# A minibinder against methylated-DNA--protein-cysteine methyltransferase

The target is methylated-DNA--protein-cysteine methyltransferase from Bacilli.

Target sequence: MEYKSYYDSPVGRLELLSDGVSLTAVLFENQQGDGTREENTSLAIFREATQWLDAYFKGDNPEITIPLKPTGSHFQQCVWNELRQVPYGTLTTYGAIAKKVGKVLDKPKMSAQAVGGAVGSNPLSIIVPCHRVVGKTGSLTGFGGTINNKIKLLELENIDMSKLYIPKHSTKP

Starting binder sequence: QIEETLEELVEQFPGGSPFMYKLYKLIYDGDPRWKEEAAKLDEYADYMDDEELEAIKRLVRRYQ

The predicted pose of the binder on its target:
């Protein structure tokens, strides 16, 4: 059974999903469905997630101690695990993540574009930091939320935005 | 020769390159739309490293 709760944030109203024990999704408004899930704001997992988000949006770098259980393929899980290692206030690229995933999967020539697909499909936005991944030249493409929300998250983390840009094409990976 | 190109793609990118596989399938099927798809490469380049880009460009040159 899956449960939902909501969190009002500077990047819009976030939808939180859980199986009752682990957090399974943090979704921007553009990713939310019409939802047949049971709303239950009293679950401990949602209080823990809310506390984490409160700290994050104050500008802190809270430790992730809440259980996360994103749904996805083995490849997606490997990509999201590498995303979790990207430090607060830093950037990485699709190619850099692909090299790390390739090493984990024993595939030395992992496609950066394939990794971009998994990055954009990250169900645990913000907590699993897909917003910290940019194109090799500084392109802000590939974010599952809106580019405006990506910019807000990066600015919150004090990223130097002067070398980043909004791409001319809004192409999915 | 197309099957040899597919083996080269697999050996280079065992995790798969979505753009390269889509382009290769169009070429394999004899679908002339592969040229239109190839022309979109710049739109996807932001997600790629130099090695992936160069591999795709080699494929395009081979079948032009």
């Amino acid at each position: 059974m899956e449960y939902k709760s909501y969190y009002d944030s500077p990047v819009g109203r976030l939808e939180l999903l859980s199986d009752g024990v682990s957090l399974t999704a943090v979704l921007f408004e553009n990713q939310q469905g019409d939802g047949t899930r049971e709303e239950n704001t009293s679950l401990a997992i949602f209080r823990e997630a809310t506390q984490w988000l409160d700290a994050y949006f104050k500008g802190d770098n809270p430790e992730i101690t809440i259980p996360l259980k994103p749904t996805g393929s083995h490849f997606q899980q490997c990509v999201w695990n590498e995303l979790r290692q990207v430090p607060y206030g830093t950037l990485t690229t699709y190619g850099a993540i692909a090299k790390k995933v390739g090493k984990v999967l024993d595939k030395p020539k992992m496609s950066a574009q394939a990794v971009g697909g998994a990055v954009g499909s990250n169900p645990l936005s913000i907590i699993v930091p897909c917003h910290r991944v940019v194109g090799k030249t500084g392109s802000l493409t590939g974010f599952g939320g809106t580019i405006n929300n990506k910019i807000k998250l990066l600015e919150l983390e004090n990223i130097d935005m002067s070398k980043l840009y909004i791409p001319k094409h809004s192409t999915k990976p | 020769q197309i099957e040899e190109t597919l083996e080269e793609l697999v050996e280079q990118f065992p995790g798969g390159s979505p753009f390269m596989y889509k382009l290769y399938k169009l070429i394999y099927d004899g679908d002339p739309r592969w040229k239109e798809e190839a022309a979109k490469l710049d739109e996807y380049a932001d997600y790629m490293d130099d090695e992936e880009l160069e591999a795709i460009k080699r494929l395009v040159r081979r079948y032009q």

All structures and binding effects described here are computed rather than measured, and may be mistaken.

## 1. Pro14Ile and Tyr47Thr

In the starting binder, loop residue Pro14 rests against target Lys107 and Lys109. Tyr47, in binder helix 3, nestles among target Tyr94, Gln113, Thr141, Gly142, Lys172 and Pro173, hydrogen-bonding to Thr141 and the backbone of Gly142 and Thr171. Replacing them with isoleucine and threonine is predicted to be deleterious, so the starting design remains the current lead.

No reliable complex emerges. Threonine is probably too short to fill the tyrosine's site, although either replacement could be responsible.

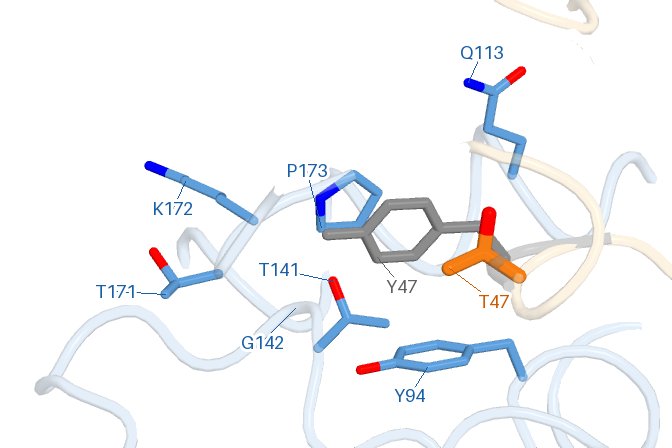
Tyr47Thr, with the old side chain in gray, the new one in orange, and target residues including Tyr94, Gln113 and Thr141 in blue. These views use one predicted model apiece and draw its polar contacts as dashes; some don't hold up in repeat predictions, and the text doesn't count them.

## 2. Asp46Trp

Asp46, in binder helix 3, hydrogen-bonds to target Ser139 and touches Thr141. Tryptophan here is predicted to be strongly deleterious and is not kept.

The variant cannot be placed on the target with confidence. A small carboxylate suits these hydroxyl-bearing neighbours, whereas a bulky indole probably crowds them and forfeits the hydrogen bond.

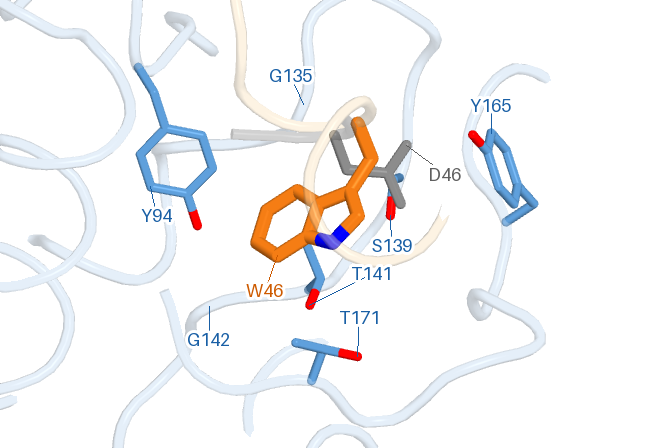
Asp46Trp, with the variant laid onto the earlier design's pose near target Ser139, Thr141 and Tyr165.

## 3. Glu52Phe

From binder helix 4, Glu52 hydrogen-bonds to target Ser111 and the backbone of Ala112 and Gln113. The prediction for phenylalanine is strongly deleterious, and the current lead stands.

The binding geometry becomes uncertain. These target residues lie at the start of a helix, where exposed backbone NH groups welcome a carboxylate. Glutamate likely caps that helix, which a phenyl ring cannot do.

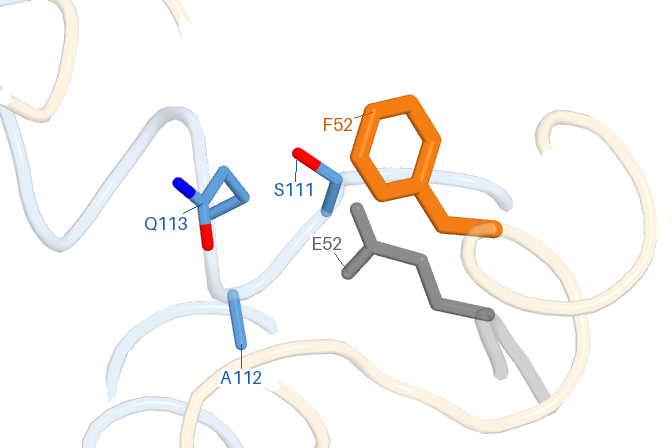
Glu52Phe beside target Ser111, Ala112 and Gln113.

## 4. Glu52Ser

The same binder glutamate, with its bonds to target Ser111, Ala112 and Gln113, now becomes a small, polar serine. This replacement is also predicted to be strongly deleterious and is dropped.

Again there is no dependable model of the complex. Polarity alone appears insufficient, since serine lacks both the reach and the charge of glutamate.

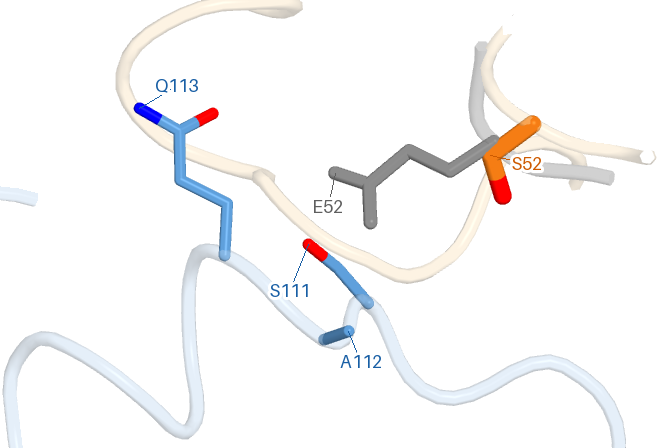
Glu52Ser, with the variant superimposed on the earlier design's pose by target Ser111, Ala112 and Gln113.

## 5. Gln12Glu

Gln12, in binder helix 1, only grazes target Lys109. Its replacement by glutamate is predicted to be beneficial, and the variant becomes the current lead.

Glu12 makes equally marginal contact, so no new bond explains the gain. Longer-range attraction between the carboxylate and this lysine-bearing target loop is one possibility.

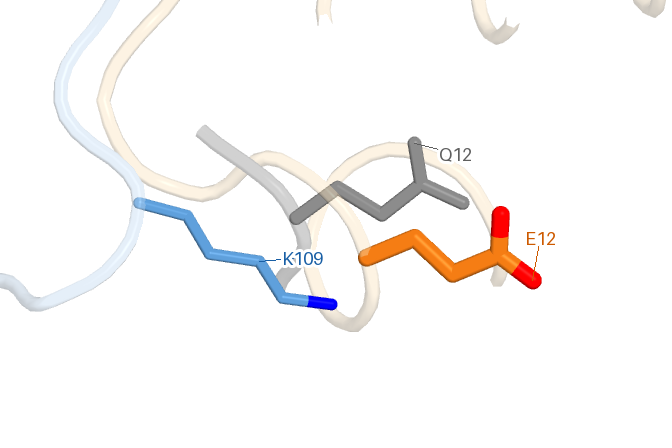
Gln12Glu near target Lys109.

## 6. Glu43Gln and Met48Tyr

In the current lead, Glu43 of helix 3 lies against target His169, and Met48, in the following binder loop, against target Gln113. Together, glutamine and tyrosine are predicted to be strongly deleterious, and neither is retained.

The modelled arrangement is unreliable. A rigid ring may fit poorly where flexible methionine meets the target, but the lost charge at binder position 43 could also matter.

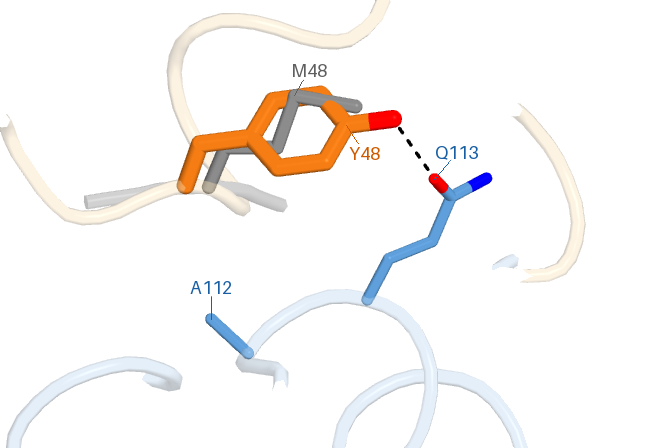
Met48Tyr next to target Ala112 and Gln113.

## 7. Tyr47Arg

Binder Tyr47 occupies the site lined by target Tyr94, Gln113, Thr141, Gly142 and Thr171 to Pro173. Arginine, introduced alone, is predicted to be strongly deleterious, so tyrosine stays.

No convincing binding mode is found. Arginine is long and can donate hydrogen bonds, but like threonine it lacks the hydroxyl-tipped aromatic ring that this site seems to favor.

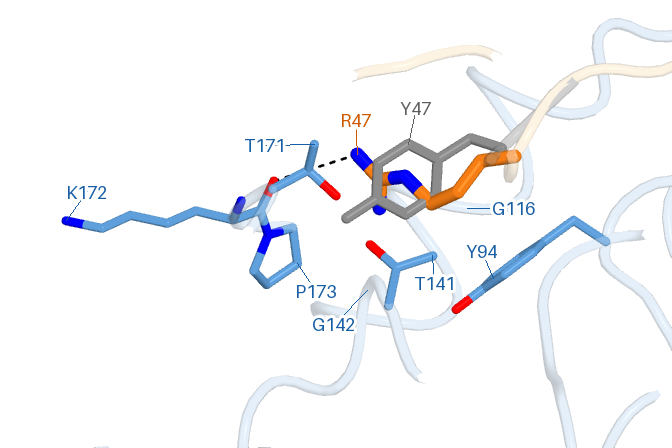
Tyr47Arg among target residues including Tyr94, Thr141, Gly142 and Pro173.

## 8. Phe13Tyr and Gly16Thr

Both positions lie in the loop after binder helix 1. Phe13 contacts target Ser111, while Gly16 brushes target Ser111 and Ala114. The change to tyrosine and threonine is predicted to be strongly beneficial, and both join Glu12 in the current lead.

Tyr13 has no persistent target contact, and Thr16 scarcely reaches Ser111. The gains appear in helix 1, where binder Leu6 now meets target Phe75 and Ala114, and binder Glu7 hydrogen-bonds to target Ser73. The altered loop may position the helix better, perhaps because threonine restricts the backbone more than glycine, but neither replacement can be credited alone.

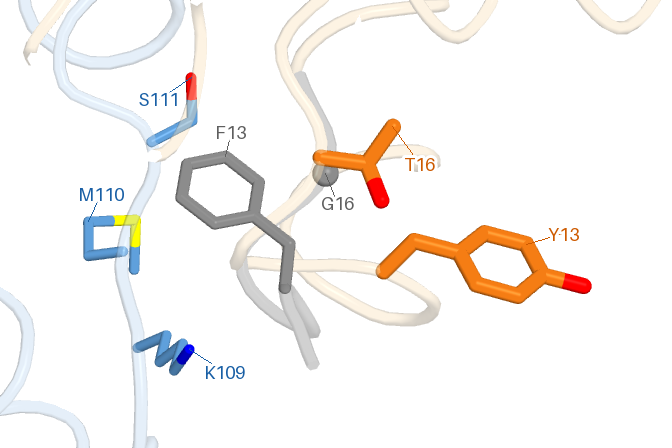
Gly16Thr and Phe13Tyr with target Lys109, Met110 and Ser111.

## 9. Lys35Arg

Lys35, in binder helix 3, makes no lasting contact with the target. Arginine is predicted to be neutral, leaving the current lead unchanged.

Arg35 also stays off the interface, although binder Pro14 loses its contact with target Met110. Exchanging positive side chains away from the target probably alters little.

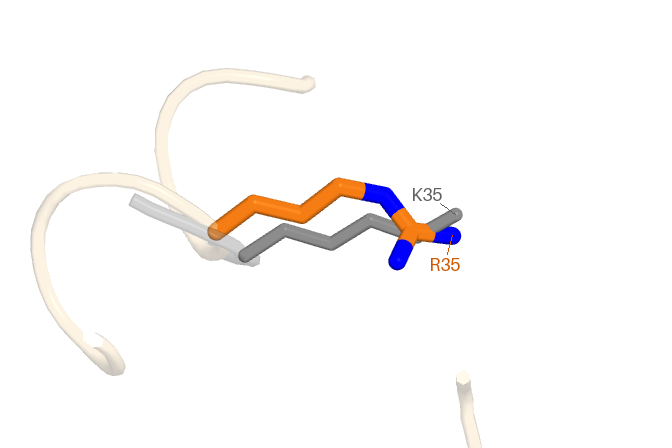
Lys35Arg, with no target residue close enough to draw.

## 10. Tyr21Gln

Tyr21 belongs to binder helix 2 and has no regular partner on the target. Glutamine at this position is predicted to be deleterious and is set aside.

Gln21 finds no partner either, yet binder Leu6 and Glu7 lose their contacts with target Phe75, Ala114 and Ser73. The tyrosine ring may support the fold that holds helix 1 in place.

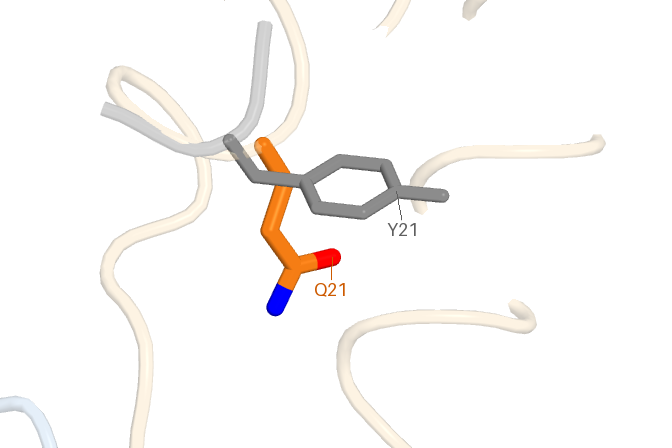
Tyr21Gln, with no target residue within drawing range.

## 11. Pro14Phe and Arg62Lys

Binder Pro14 now sits against target Lys107 and Met110 and shares a backbone hydrogen bond with Ser111. Arg62, in binder helix 4, has no stable target contact. The variant with phenylalanine and lysine is predicted to be deleterious and is not adopted.

Neither new residue engages the target. Binder Glu12 and Tyr13 meet target Lys109, and binder Thr16 meets target Met110, but the binder's Leu6 and Glu7 contacts are lost. Removing proline's constraint plausibly reshapes the loop, though Arg62Lys may contribute.

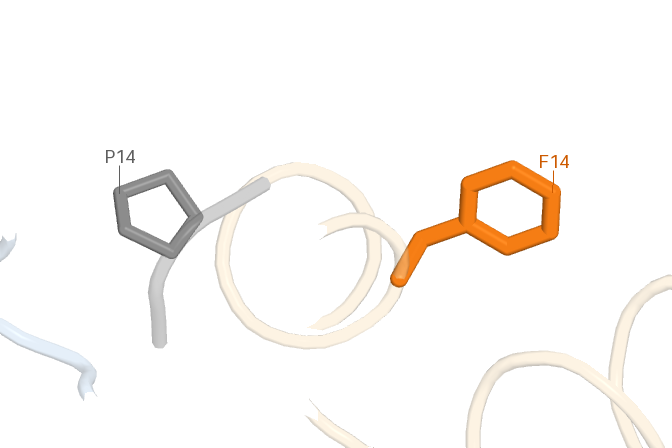
Pro14Phe, with the old binder laid onto the new pose and no target residue near enough to show.

## 12. Glu7Lys

Glu7, in binder helix 1, hydrogen-bonds to target Ser73. Reversing its charge with lysine is predicted to be deleterious, and glutamate is retained.

Lys7 makes no consistent contact, and target Phe75 loses both binder Leu6 and Val10. Val10 instead touches target Ala114, while binder Glu11 reaches target Ser73 and Gln76. The Ser73 hydroxyl seems to take the carboxylate one helical turn along, at the expense of hydrophobic packing.

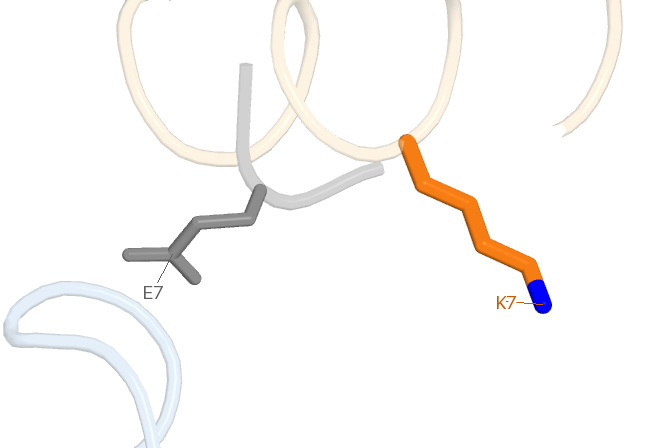
Glu7Lys, with the old binder superimposed on the new pose and no target residue close enough to draw.

## 13. Pro14Asp and Tyr44Leu

The binder's loop proline contacts target Lys107, Met110 and Ser111, while Tyr44 of binder helix 3 leans on target Thr171 and Pro173. Aspartate and leucine together are predicted to be strongly deleterious, so the current lead is kept.

Asp14 forms a salt bridge with target Lys107, as does binder Glu12 with target Lys109. However, Leu44 retains only Thr171, and the binder's Leu6 and Glu7 contacts disappear. The new charge pairs apparently cannot repay the lost packing, though each replacement's share is unresolved.

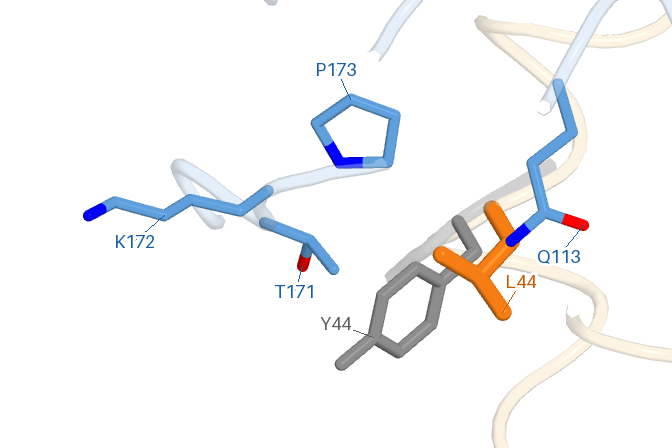
Tyr44Leu with target Gln113, Thr171, Lys172 and Pro173.

## 14. Glu11Met and Pro18Ser

Glu11, in binder helix 1, hydrogen-bonds through its backbone to target Lys107. Pro18, in binder helix 2, rests on target Gln113 and Ala114. A strongly deleterious effect is predicted for methionine and serine, and both are discarded.

Met11 disengages, Ser18 keeps only Ala114, and the binder moves on the target. Its Tyr44 reaches target Gln113 and its Tyr47 reaches target Gly116, while its Leu6 and Glu7 contacts vanish. The proline ring may help seat the binder, but this pair does not isolate its role.

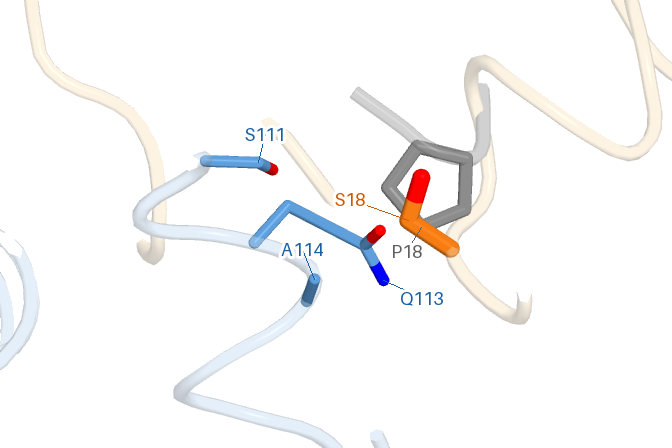
Pro18Ser beside target Ser111, Gln113 and Ala114.

## 15. Met48Thr

Binder loop residue Met48 lies against target Gln113. Threonine in its place is predicted to be strongly deleterious and is not carried forward.

No trustworthy complex results. Considered alongside the earlier tyrosine-containing pair, this suggests a need for a long, pliable, nonpolar side chain, which short, branched threonine cannot supply.

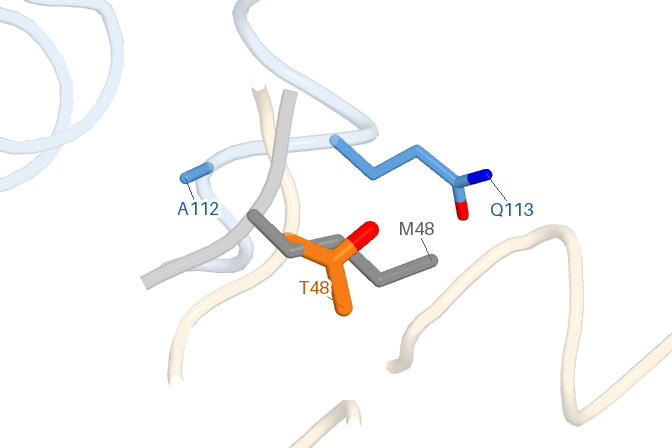
Met48Thr near target Ala112 and Gln113.

## 16. Glu52Ser

Serine is now tried in a binder whose helix 1 engages the target, with Glu52 still bonded to target Ser111, Ala112 and Gln113. The replacement is once more predicted to be strongly deleterious, and Glu52 stays.

The binder's placement is again uncertain. The added helix 1 contacts apparently cannot substitute for the proposed helix cap.

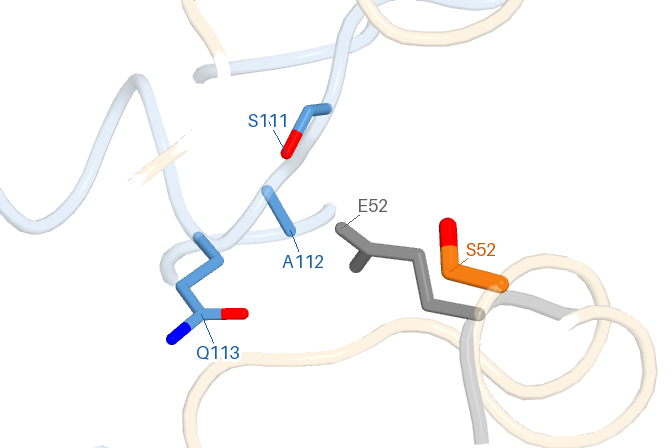
Glu52Ser alongside target Ser111, Ala112 and Gln113.

## 17. Glu51Asp

Glu51, in binder helix 4, forms a salt bridge with target Lys109. Shortening it to aspartate is predicted to be neutral, and the current lead keeps glutamate.

Asp51 no longer holds the lysine. The bridge probably contributes little, as is common for charge pairs exposed to water, or the retained negative charge may suffice at a distance.

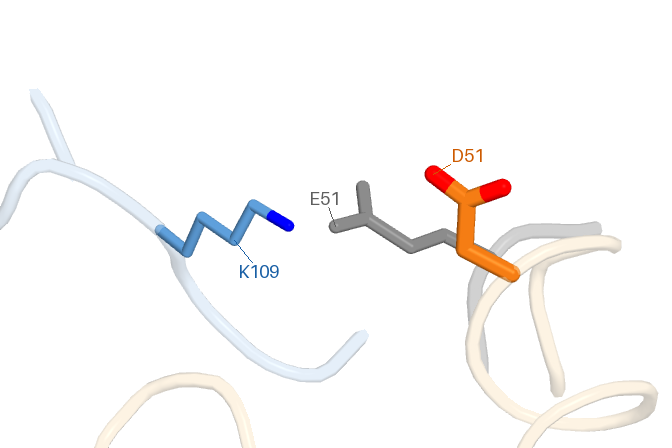
Glu51Asp with target Lys109.

## 18. Glu7Lys and Arg58Glu

This variant reverses the charges of binder Glu7, the partner of target Ser73, and binder Arg58, a helix 4 residue with no sustained target contact. The combination is predicted to be deleterious and is dropped.

Neither new side chain holds the target. Binder Leu6 and Val10 leave target Phe75, which binder Pro14 now touches, and Val10 moves to target Ala114. The resemblance to Glu7Lys alone suggests that this replacement drives the loss.

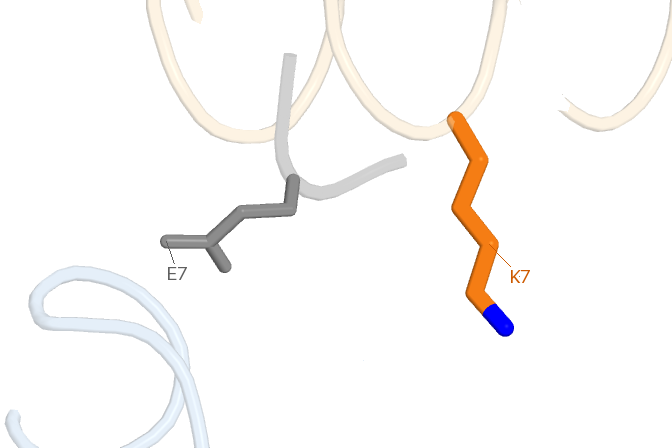
Glu7Lys, with the old binder laid onto the new pose and no target residue within drawing range.

## 19. Glu3Asp and Leu6Lys

In binder helix 1, Glu3 skims target Gln76, while Leu6 covers target Phe75, Ala114 and Gly117. Aspartate and lysine here are predicted to be strongly deleterious, and neither is kept.

Both positions lose contact, as do binder Glu7 with target Ser73, binder Val10 with target Phe75, and binder Glu11 with target Lys107. Binder Pro14 meets Phe75 instead. The cost of placing charged lysine on a nonpolar patch is the likeliest cause, although Glu3Asp is not tested separately.

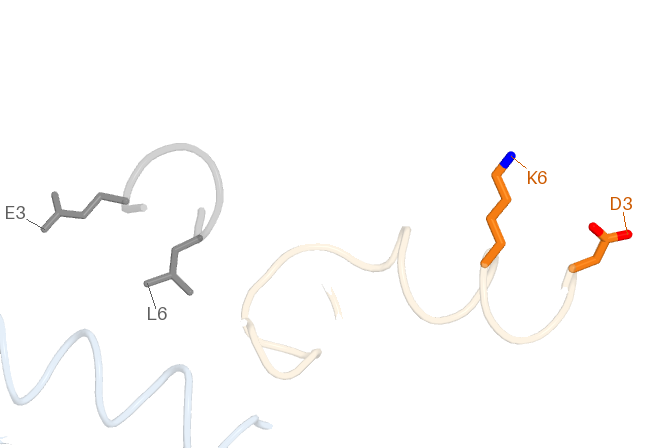
Leu6Lys and Glu3Asp, with the old binder superimposed on the new pose and no target residue near enough to show.

## The best design and what the target favors

The best design is variant 8, carrying Gln12Glu, Phe13Tyr and Gly16Thr. Together these replacements are predicted to be strongly beneficial relative to the start, and the interface is modelled with confidence.

Final binder sequence: QIEETLEELVEEYPGTSPFMYKLYKLIYDGDPRWKEEAAKLDEYADYMDDEELEAIKRLVRRYQ

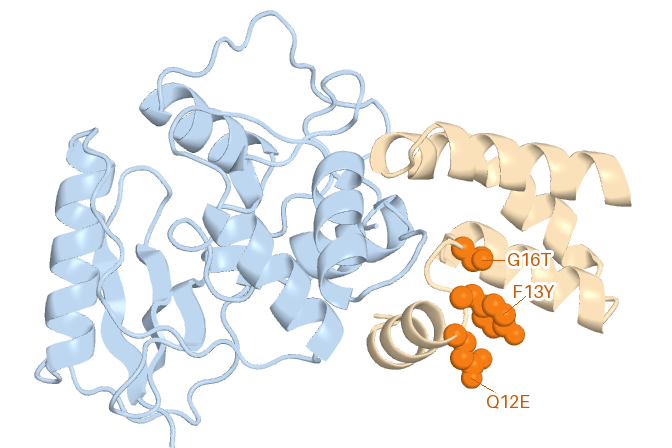
The whole final complex, with the target in pale blue, the binder in pale orange, and side chains that differ from the start as orange spheres.

The predictions favor an interface built on binder positions 46, 47, 48 and 52. They call for a small aspartate at 46 to bond with target Ser139, and a tyrosine at 47 to combine packing and hydrogen bonding around target Tyr94, Thr141 and Pro173. A flexible methionine suits 48, beside target Gln113, and a glutamate at 52 has the charge and reach to meet the target backbone at Ala112 and Gln113.

They also favor keeping binder helix 1 on the target, with nonpolar Leu6 and Val10 against target Phe75 and the Glu7 carboxylate at target Ser73. This arrangement appears to depend on indirect support from the binder's Tyr13 and Thr16 pair and from Tyr21. An acidic residue at binder position 12, near target Lys109, is preferred to glutamine. Binder Pro14, Pro18 and Tyr44 seem worth preserving, although that evidence comes only from paired replacements.

Conservative changes at binder positions 35 and 51 are predicted to be neutral. The predictions argue against bulk at 46, losing the ring at 47, a short branched residue at 48, removing the carboxylate at 52, and lysine on the contact face of helix 1. New salt bridges to the target's lysines are not expected to help when they come at the cost of that helix's packing.